Student: The target here is a PASTA domain-containing protein from Eubacteriales, possibly just one domain of it, and the binder is a 90-residue minibinder.
The target sequence is MVNMPNVLGMRLEDALAECRAQGVEPEIVMTLPPKGREQGTIRVIRAKEGVLTVSRFEDELSPVVQ
The starting binder sequence is MKIIFDLNDLNDDDSSIKVIVRSKNGVQVFIIDMTAGELIEELKKYDPDSEVEFNDKETGLDYALVDAWEHKEGKDTVLYLEARLIVKKQ
How does the starting design sit?

Tutor: Its strands lie over the target's strands and nearby loops. Along one edge, the binder's Leu85, Val87 and Lys89 pair backbone to backbone with the target's Val64 and Gln66. In the middle, the binder's Ile20 and Val27 rest on the target's Phe57, and Glu73 and Asp76 form salt bridges with the target's Arg46. Both the structures and the outcomes are computed, not measured: each effect comes from a structure prediction model's scoring of the interface, and no experiment has confirmed it.

Student: Take Glu82 to Trp with Val87 to Ser, both in strand 6. Glu82 has a salt bridge with the target's Arg37 and touches Phe57. Val87 packs against the target's Pro63 and Val65 and pairs with the backbone of Val64 and Gln66. With these mutations, is binding predicted to be tightened or loosened?

Tutor: Loosened, and by a wide margin, so the starting design remains the incumbent. Trp82 still covers Phe57 but has no charge to offer Arg37. Ser87 keeps Pro63 and the pairing with Val64, but loses Val65 and the pairing with Gln66. A small polar side chain probably suits this greasy edge poorly, though the two mutations can't be separated.

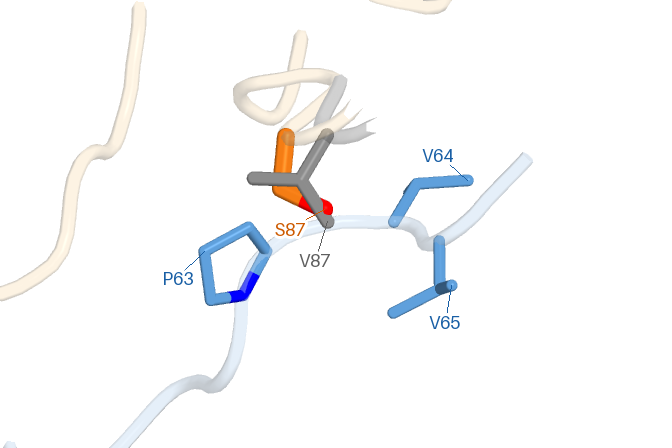
Val87 to Ser, with the old side chain in gray, the new one in orange and the target's Pro63, Val64 and Val65 in blue. Dashes in these pictures mark polar contacts in a single prediction; only those that persist from model to model count as bonds in the text.

Student: Next, Lys2 to Leu in strand 1, Tyr80 to Asn in strand 6 and Ile86 to Val, also in strand 6. Lys2 hydrogen-bonds to the target's Gln66, Tyr80 packs on Ile45, and Ile86 packs on Gln66. Is this variant predicted to retain less affinity than the incumbent?

Tutor: Yes, far less, and the incumbent stays. Leu2 finds no lasting partner, Asn80 only grazes Ile45, and Val86 still lies on Gln66. Asparagine is small and polar, so it is likely a weak match for Ile45, but three mutations share this result.

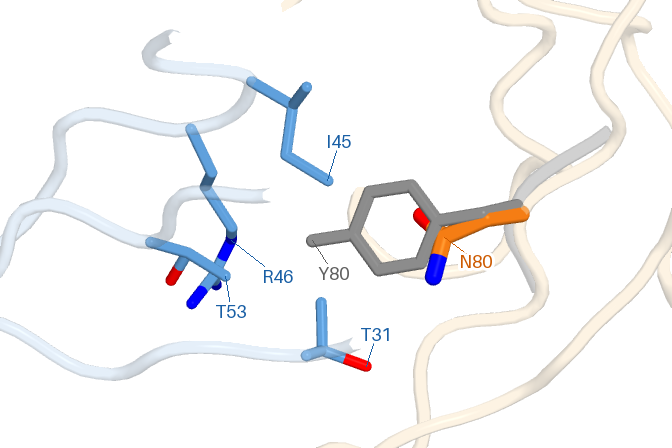
Tyr80 to Asn, near the target's Thr31, Ile45, Arg46 and Thr53.

Student: Now Lys2 to Arg with Tyr80 to Phe. The old contacts are the same: Lys2 to the target's Gln66, Tyr80 to Ile45. Is the variant expected to keep, gain or lose binding?

Tutor: It is likely to keep it, with no clear change, so the incumbent is retained. Arg2 makes only slight contact with Gln66, while Phe80 still packs on Ile45. Phenylalanine keeps the aromatic ring, which may be why the swap at 80 is tolerated.

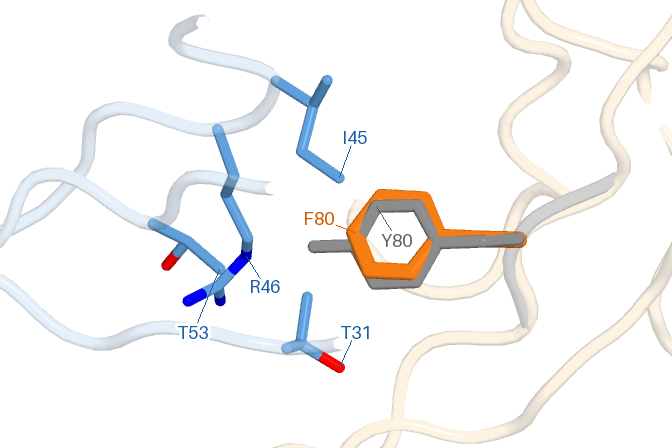
Tyr80 to Phe, near the target's Thr31, Ile45, Arg46 and Thr53.

Student: Then Asn11 to Arg in a loop, Glu73 to Tyr in strand 5 and Tyr80 to Met. Asn11 touches nothing on the target. Glu73 has a salt bridge with the target's Arg46 and a hydrogen bond to Thr53, and Tyr80 packs on Ile45. Is this variant predicted to retain less affinity than the incumbent?

Tutor: Yes, it is predicted to hold on less well, and the incumbent stays. Arg11 still reaches nothing, and Met80 keeps Ile45. Tyr73 lies against Arg46 and Thr53, but the salt bridge and hydrogen bond are gone. Losing a negative charge beside an arginine is a plausible part of the cost.

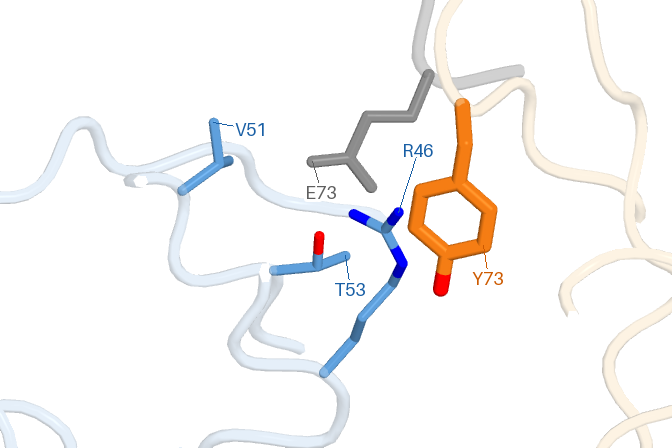
Glu73 to Tyr, near the target's Arg46, Val51 and Thr53.

Student: Consider Ile20 to Gln in strand 2, Glu53 to Asp in strand 4 and Arg84 to Lys in strand 6. Ile20 packs on the target's Ile45 and Phe57, Glu53 hydrogen-bonds to Gln66, and Arg84 lightly brushes residues 61 to 64. Is the variant expected to keep, gain or lose binding?

Tutor: It is likely to lose a great deal, so nothing is carried forward. Gln20 touches the same two residues, and Asp53 loses its hold on Gln66. Lys84 actually gains, with a hydrogen bond to the backbone of Ser62 and packing on Val64. A polar glutamine against two hydrophobic residues may be part of the problem.

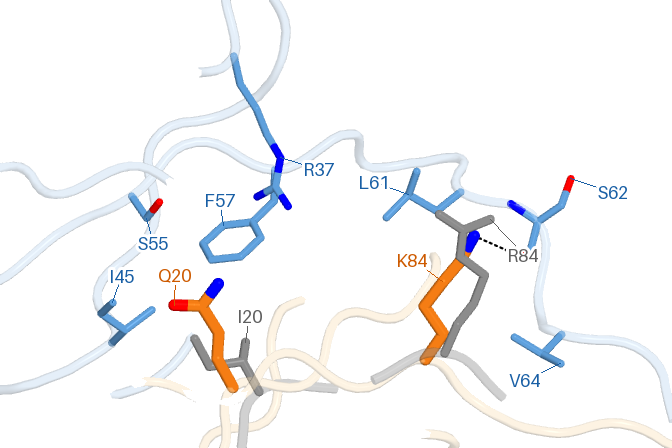
Arg84 to Lys and Ile20 to Gln, near the target's Arg37, Ile45, Ser55, Phe57, Leu61, Ser62 and Val64.

Student: Here Lys18 to Tyr, in strand 2, comes with Tyr80 to Phe. Lys18 packs on the target's Arg46 and Tyr80 on Ile45. With these mutations, is binding predicted to be tightened or loosened?

Tutor: Tightened, so the new incumbent carries Tyr18 and Phe80. Tyr18 both packs on Arg46 and hydrogen-bonds to it, and Phe80 now reaches Thr31, Ile45 and Arg46. Lysine and arginine are both positive, so replacing Lys18 with a neutral aromatic plausibly helps. The pair is scored together, however.

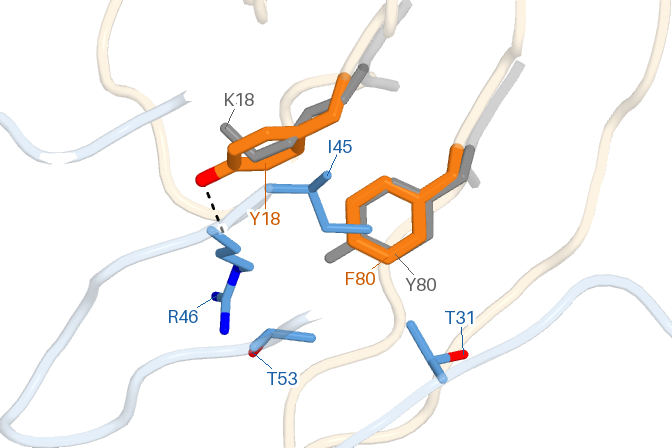
Tyr80 to Phe and Lys18 to Tyr, near the target's Thr31, Ile45, Arg46 and Thr53.

Student: On that design, try Arg22 to Glu in strand 2, Val29 to Phe in strand 3 and Val87 to Phe. Arg22 packs on the target's Phe57 and hydrogen-bonds to the backbone of Glu58 and Glu60. Val29 packs on Leu8 and Ile45. Val87 packs on Pro63 and pairs with Val64 and Gln66. Is the variant expected to keep, gain or lose binding?

Tutor: It is likely to lose much of it, and the incumbent stands. Phe29 and Phe87 keep their predecessors' contacts. Glu22 touches Phe57 and Leu61 but drops both hydrogen bonds. It also puts a negative charge near the acidic Glu58, Asp59 and Glu60, a likely source of repulsion.

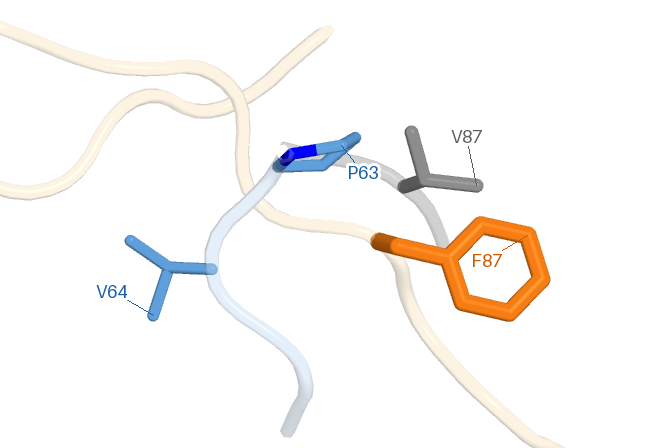
Val87 to Phe, near the target's Pro63 and Val64.

Student: What about two loop mutations, Asp9 to Phe and Lys24 to Glu? Asp9 touches nothing, and Lys24 just brushes the target's Leu61. Is binding predicted to be tightened or loosened?

Tutor: Seemingly neither, so the incumbent is kept. Phe9 touches nothing and Glu24 only brushes Leu61. With so little contact before or after, there is probably little to gain or lose.

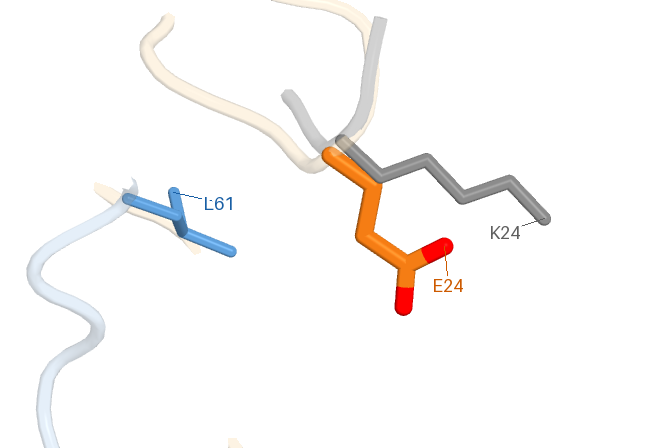
Lys24 to Glu, near the target's Leu61.

Student: Asn11 to Ser and Ser15 to Gly are in loops, and Ser16 to Asp is at the start of strand 2. None of the old residues contacts the target. Is this variant predicted to retain less affinity than the incumbent?

Tutor: No, it is predicted to hold more, and all three mutations are carried forward. None of the new residues contacts the target either. Elsewhere, the binder's Ile31 now packs on the target's Leu8. The contacts don't explain how the mutations produce the gain.

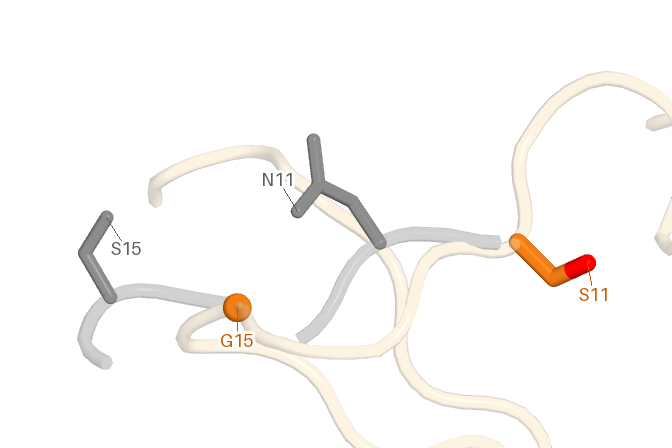
Asn11 to Ser and Ser15 to Gly, with the old binder laid onto the new pose and no target residue close enough to be drawn.

Student: In strand 3, Val29 to Ile and Ile31 to Val trade side chains. Val29 packs on the target's Leu8 and Ile45, and Ile31 on Leu8. With both, is binding predicted to be tightened or loosened?

Tutor: Loosened, so the incumbent remains. Ile29 keeps both contacts, but Val31 loses Leu8, perhaps because valine is smaller. Arg22 also gives up its hydrogen bond to the backbone of Glu60.

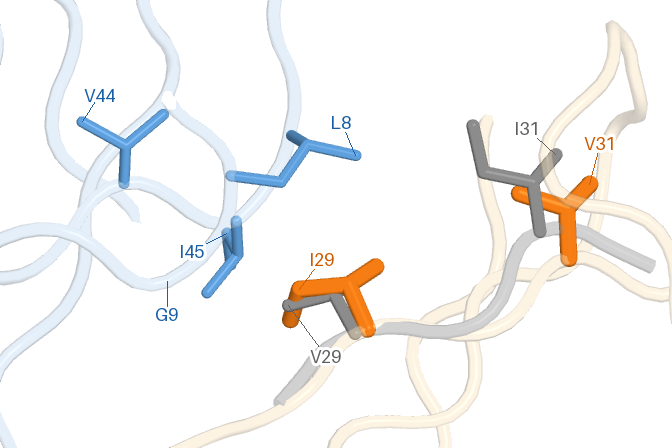
Val29 to Ile and Ile31 to Val, near the target's Leu8, Gly9, Val44 and Ile45.

Student: Now Arg22 to Tyr, Ile31 to Arg and Phe80 back to Tyr. Arg22 hydrogen-bonds to the backbone of the target's Glu58 and Glu60 and packs on Leu61. Ile31 packs on Leu8, and Phe80 on Thr31, Ile45 and Arg46. Is this variant predicted to retain less affinity than the incumbent?

Tutor: Yes, it is predicted to retain less, and none of the three is kept. Tyr22 packs on Phe57, Glu58 and Leu61 but keeps only the Glu58 hydrogen bond. Arg31 touches nothing, and Tyr80 is back to Ile45 alone. Tyrosine also lacks arginine's positive charge, which probably matters beside acidic residues.

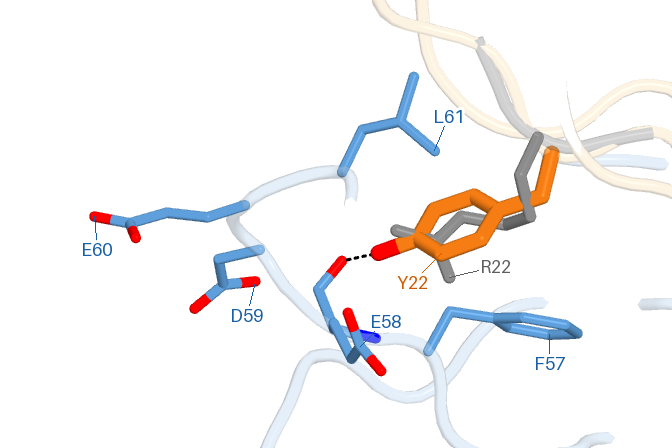
Arg22 to Tyr, near the target's Phe57, Glu58, Asp59, Glu60 and Leu61.

Student: Ile20 to Leu comes with Leu85 to Trp in strand 6. Ile20 packs on the target's Ile45 and Phe57, while Leu85 only pairs with the backbone of Val64. Is the variant expected to keep, gain or lose binding?

Tutor: It is likely to gain, and both mutations join the incumbent. Leu20 keeps its two contacts. Trp85 keeps the pairing and adds packing on Leu61, Ser62 and Pro63, so its large aromatic surface is a likely contributor. Arg22 now forms a salt bridge with Glu58, and Lys24 engages Glu60. Ile31 loses Leu8 again, so that contact doesn't seem essential.

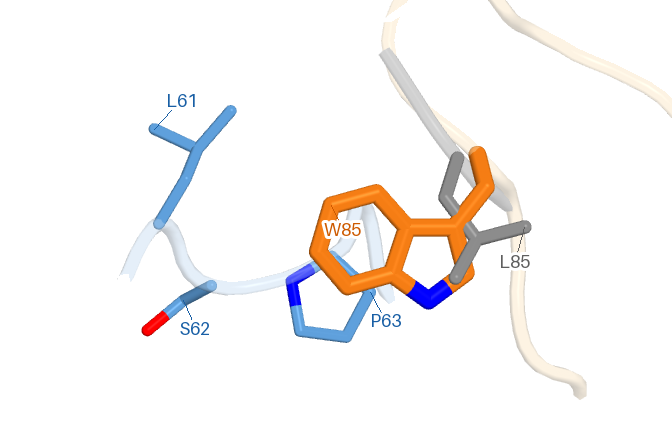
Leu85 to Trp, near the target's Leu61, Ser62 and Pro63.

Student: Try Ala68 to Lys in strand 5 with Phe80 to Ile. Ala68 grazes the target's Pro34, and Phe80 packs on Thr31 and Ile45. Is this variant predicted to retain less affinity than the incumbent?

Tutor: Yes, it is predicted to bind less well, so the incumbent holds. Lys68 finds no partner, and Ile80 keeps Ile45 but not Thr31. Isoleucine is greasy but lacks the flat ring, which may be a disadvantage here.

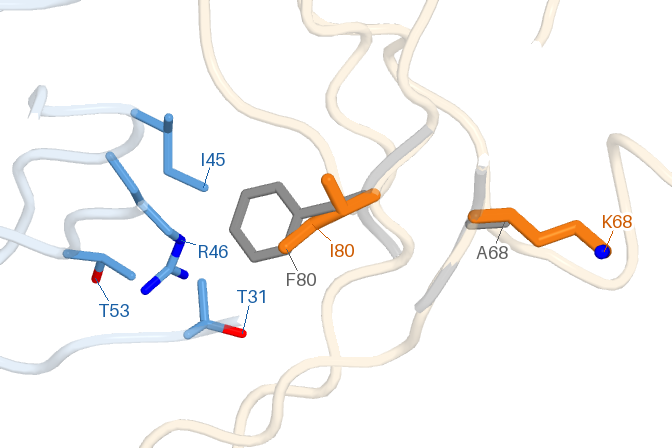
Phe80 to Ile and Ala68 to Lys, near the target's Thr31, Ile45, Arg46 and Thr53.

Student: Next, Arg22 to Ile with Lys88 to Arg in strand 6. Arg22 packs on the target's Phe57 and Leu61, hydrogen-bonds to the backbone of Glu58 and has a salt bridge with its side chain. Lys88 barely meets Gln66. Is the variant expected to keep, gain or lose binding?

Tutor: It is likely to lose some, and the incumbent stays. Ile22 keeps the greasy contacts but can't replace the hydrogen bond or the charge pairing, a reasonable explanation for the drop. Arg88 gains a hydrogen bond to Gln66, just as Lys2 loses its own.

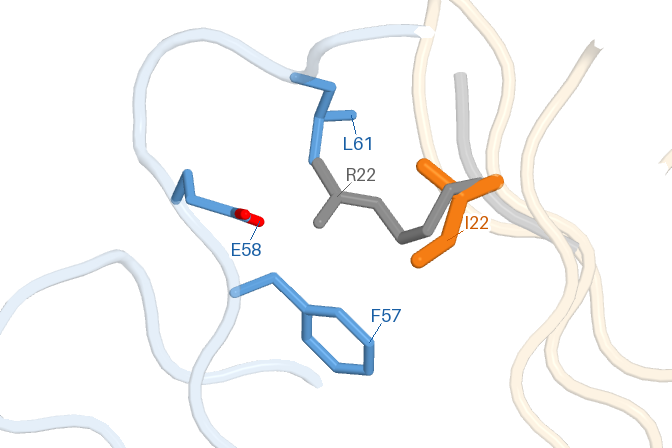
Arg22 to Ile, near the target's Phe57, Glu58 and Leu61.

Student: Val78 to Ala in strand 6 is paired with Lys89 to Arg in the loop after it. Val78 packs on the target's Arg46. Lys89 packs on Val65 and pairs with the backbone of Gln66. Is binding predicted to be tightened or loosened?

Tutor: Seemingly neither, so the incumbent is unchanged. Ala78 barely reaches Arg46, while Arg89 keeps everything Lys89 had. Lysine and arginine share a positive charge, so that half is unsurprising.

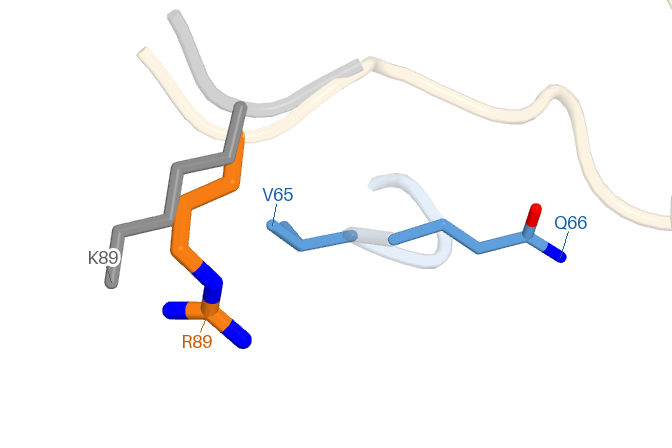
Lys89 to Arg, near the target's Val65 and Gln66.

Student: His71 to Tyr in strand 5 goes with Ile86 to Met. His71 hydrogen-bonds to the target's Thr31 and packs on Thr31 and Thr53, and Ile86 packs on Gln66. Is the variant expected to keep, gain or lose binding?

Tutor: It is likely to lose a lot, so the incumbent stays. Tyr71 packs on Val29, Thr31 and Thr53 but without the hydrogen bond, and Met86 touches Val64 and Gln66. Meanwhile Lys2 and Glu53 both let go of Gln66. Those lost polar links may explain some of the drop, but not which mutation causes it.

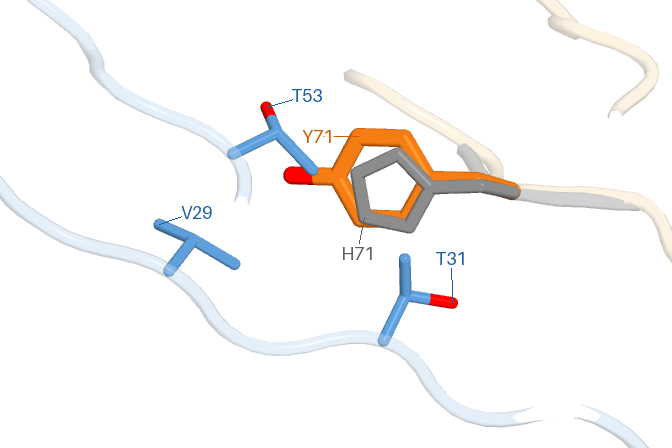
His71 to Tyr, near the target's Val29, Thr31 and Thr53.

Student: And Lys24 to Pro with Glu73 to Thr? Lys24 now pairs with the backbone of the target's Glu60 and Leu61 and has a salt bridge with Glu60. Glu73 has a salt bridge with Arg46, packs on Val51 and hydrogen-bonds to Thr53. Is binding predicted to be tightened or loosened?

Tutor: Loosened, and the incumbent stays. Pro24 makes no lasting contact, and Thr73 only brushes Arg46. The neighboring Asn25 also loses its hydrogen bonds to Arg43 and Glu60. Both mutations remove a charge that faces its opposite, a likely reason for the loss.

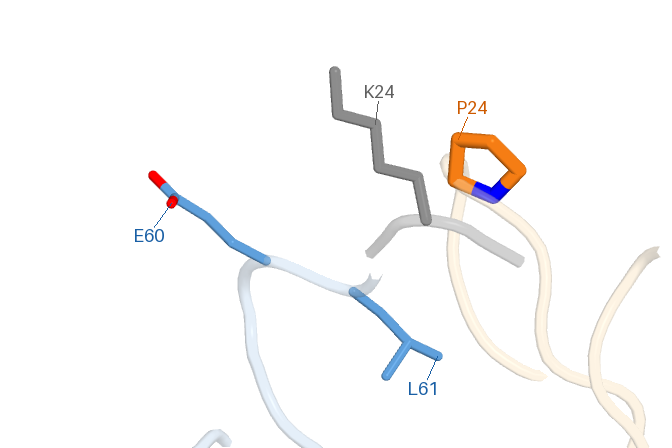
Lys24 to Pro, near the target's Glu60 and Leu61.

Student: So which design ends up best?

Tutor: The incumbent carrying Ser11, Gly15, Asp16, Tyr18, Leu20, Phe80 and Trp85, which is predicted to be far better than the start.
Its full sequence is MKIIFDLNDLSDDDGDIYVLVRSKNGVQVFIIDMTAGELIEELKKYDPDSEVEFNDKETGLDYALVDAWEHKEGKDTVLFLEARWIVKKQ

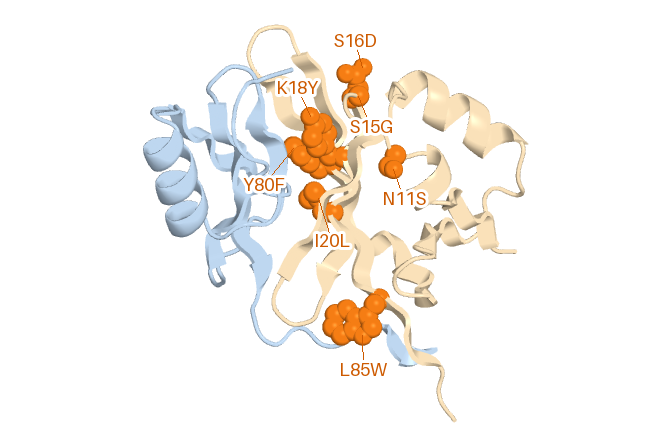
The whole final complex, with the target in pale blue, the binder in pale orange and the side chains that differ from the start shown as orange spheres.

Student: What does this target want from a binder, then?

Tutor: The predictions favor matching each patch of the target, with the caution that every variant combines mutations, so no position is proven alone. Around the target's Ile45 and Phe57, they favor a greasy residue at 20, Ile or Leu rather than Gln, and an aromatic at 80. Phe80 is in the best design, while Asn, Met and Ile there all appear in weaker variants.

Near the target's acidic Glu58 to Glu60, they favor Arg22; Glu, Tyr and Ile all come with losses. Lys24 seems to matter only once it engages Glu60. Around the target's Arg46, they favor Glu73 and a neutral aromatic at 18, and Glu82 looks worth keeping opposite Arg37.

At the edge by Leu61 to Gln66, they favor a broad aromatic at 85 and Val87, since both Ser and Phe at 87 come with large losses. His71, which bonds to Thr31, also looks worth keeping. What to avoid is negative charge near the acidic stretch, polar side chains on the greasy patches, and giving up salt bridges for bulk. Finally, the gain from 11, 15 and 16 is a reminder that residues far from the target can matter for reasons the contacts don't show.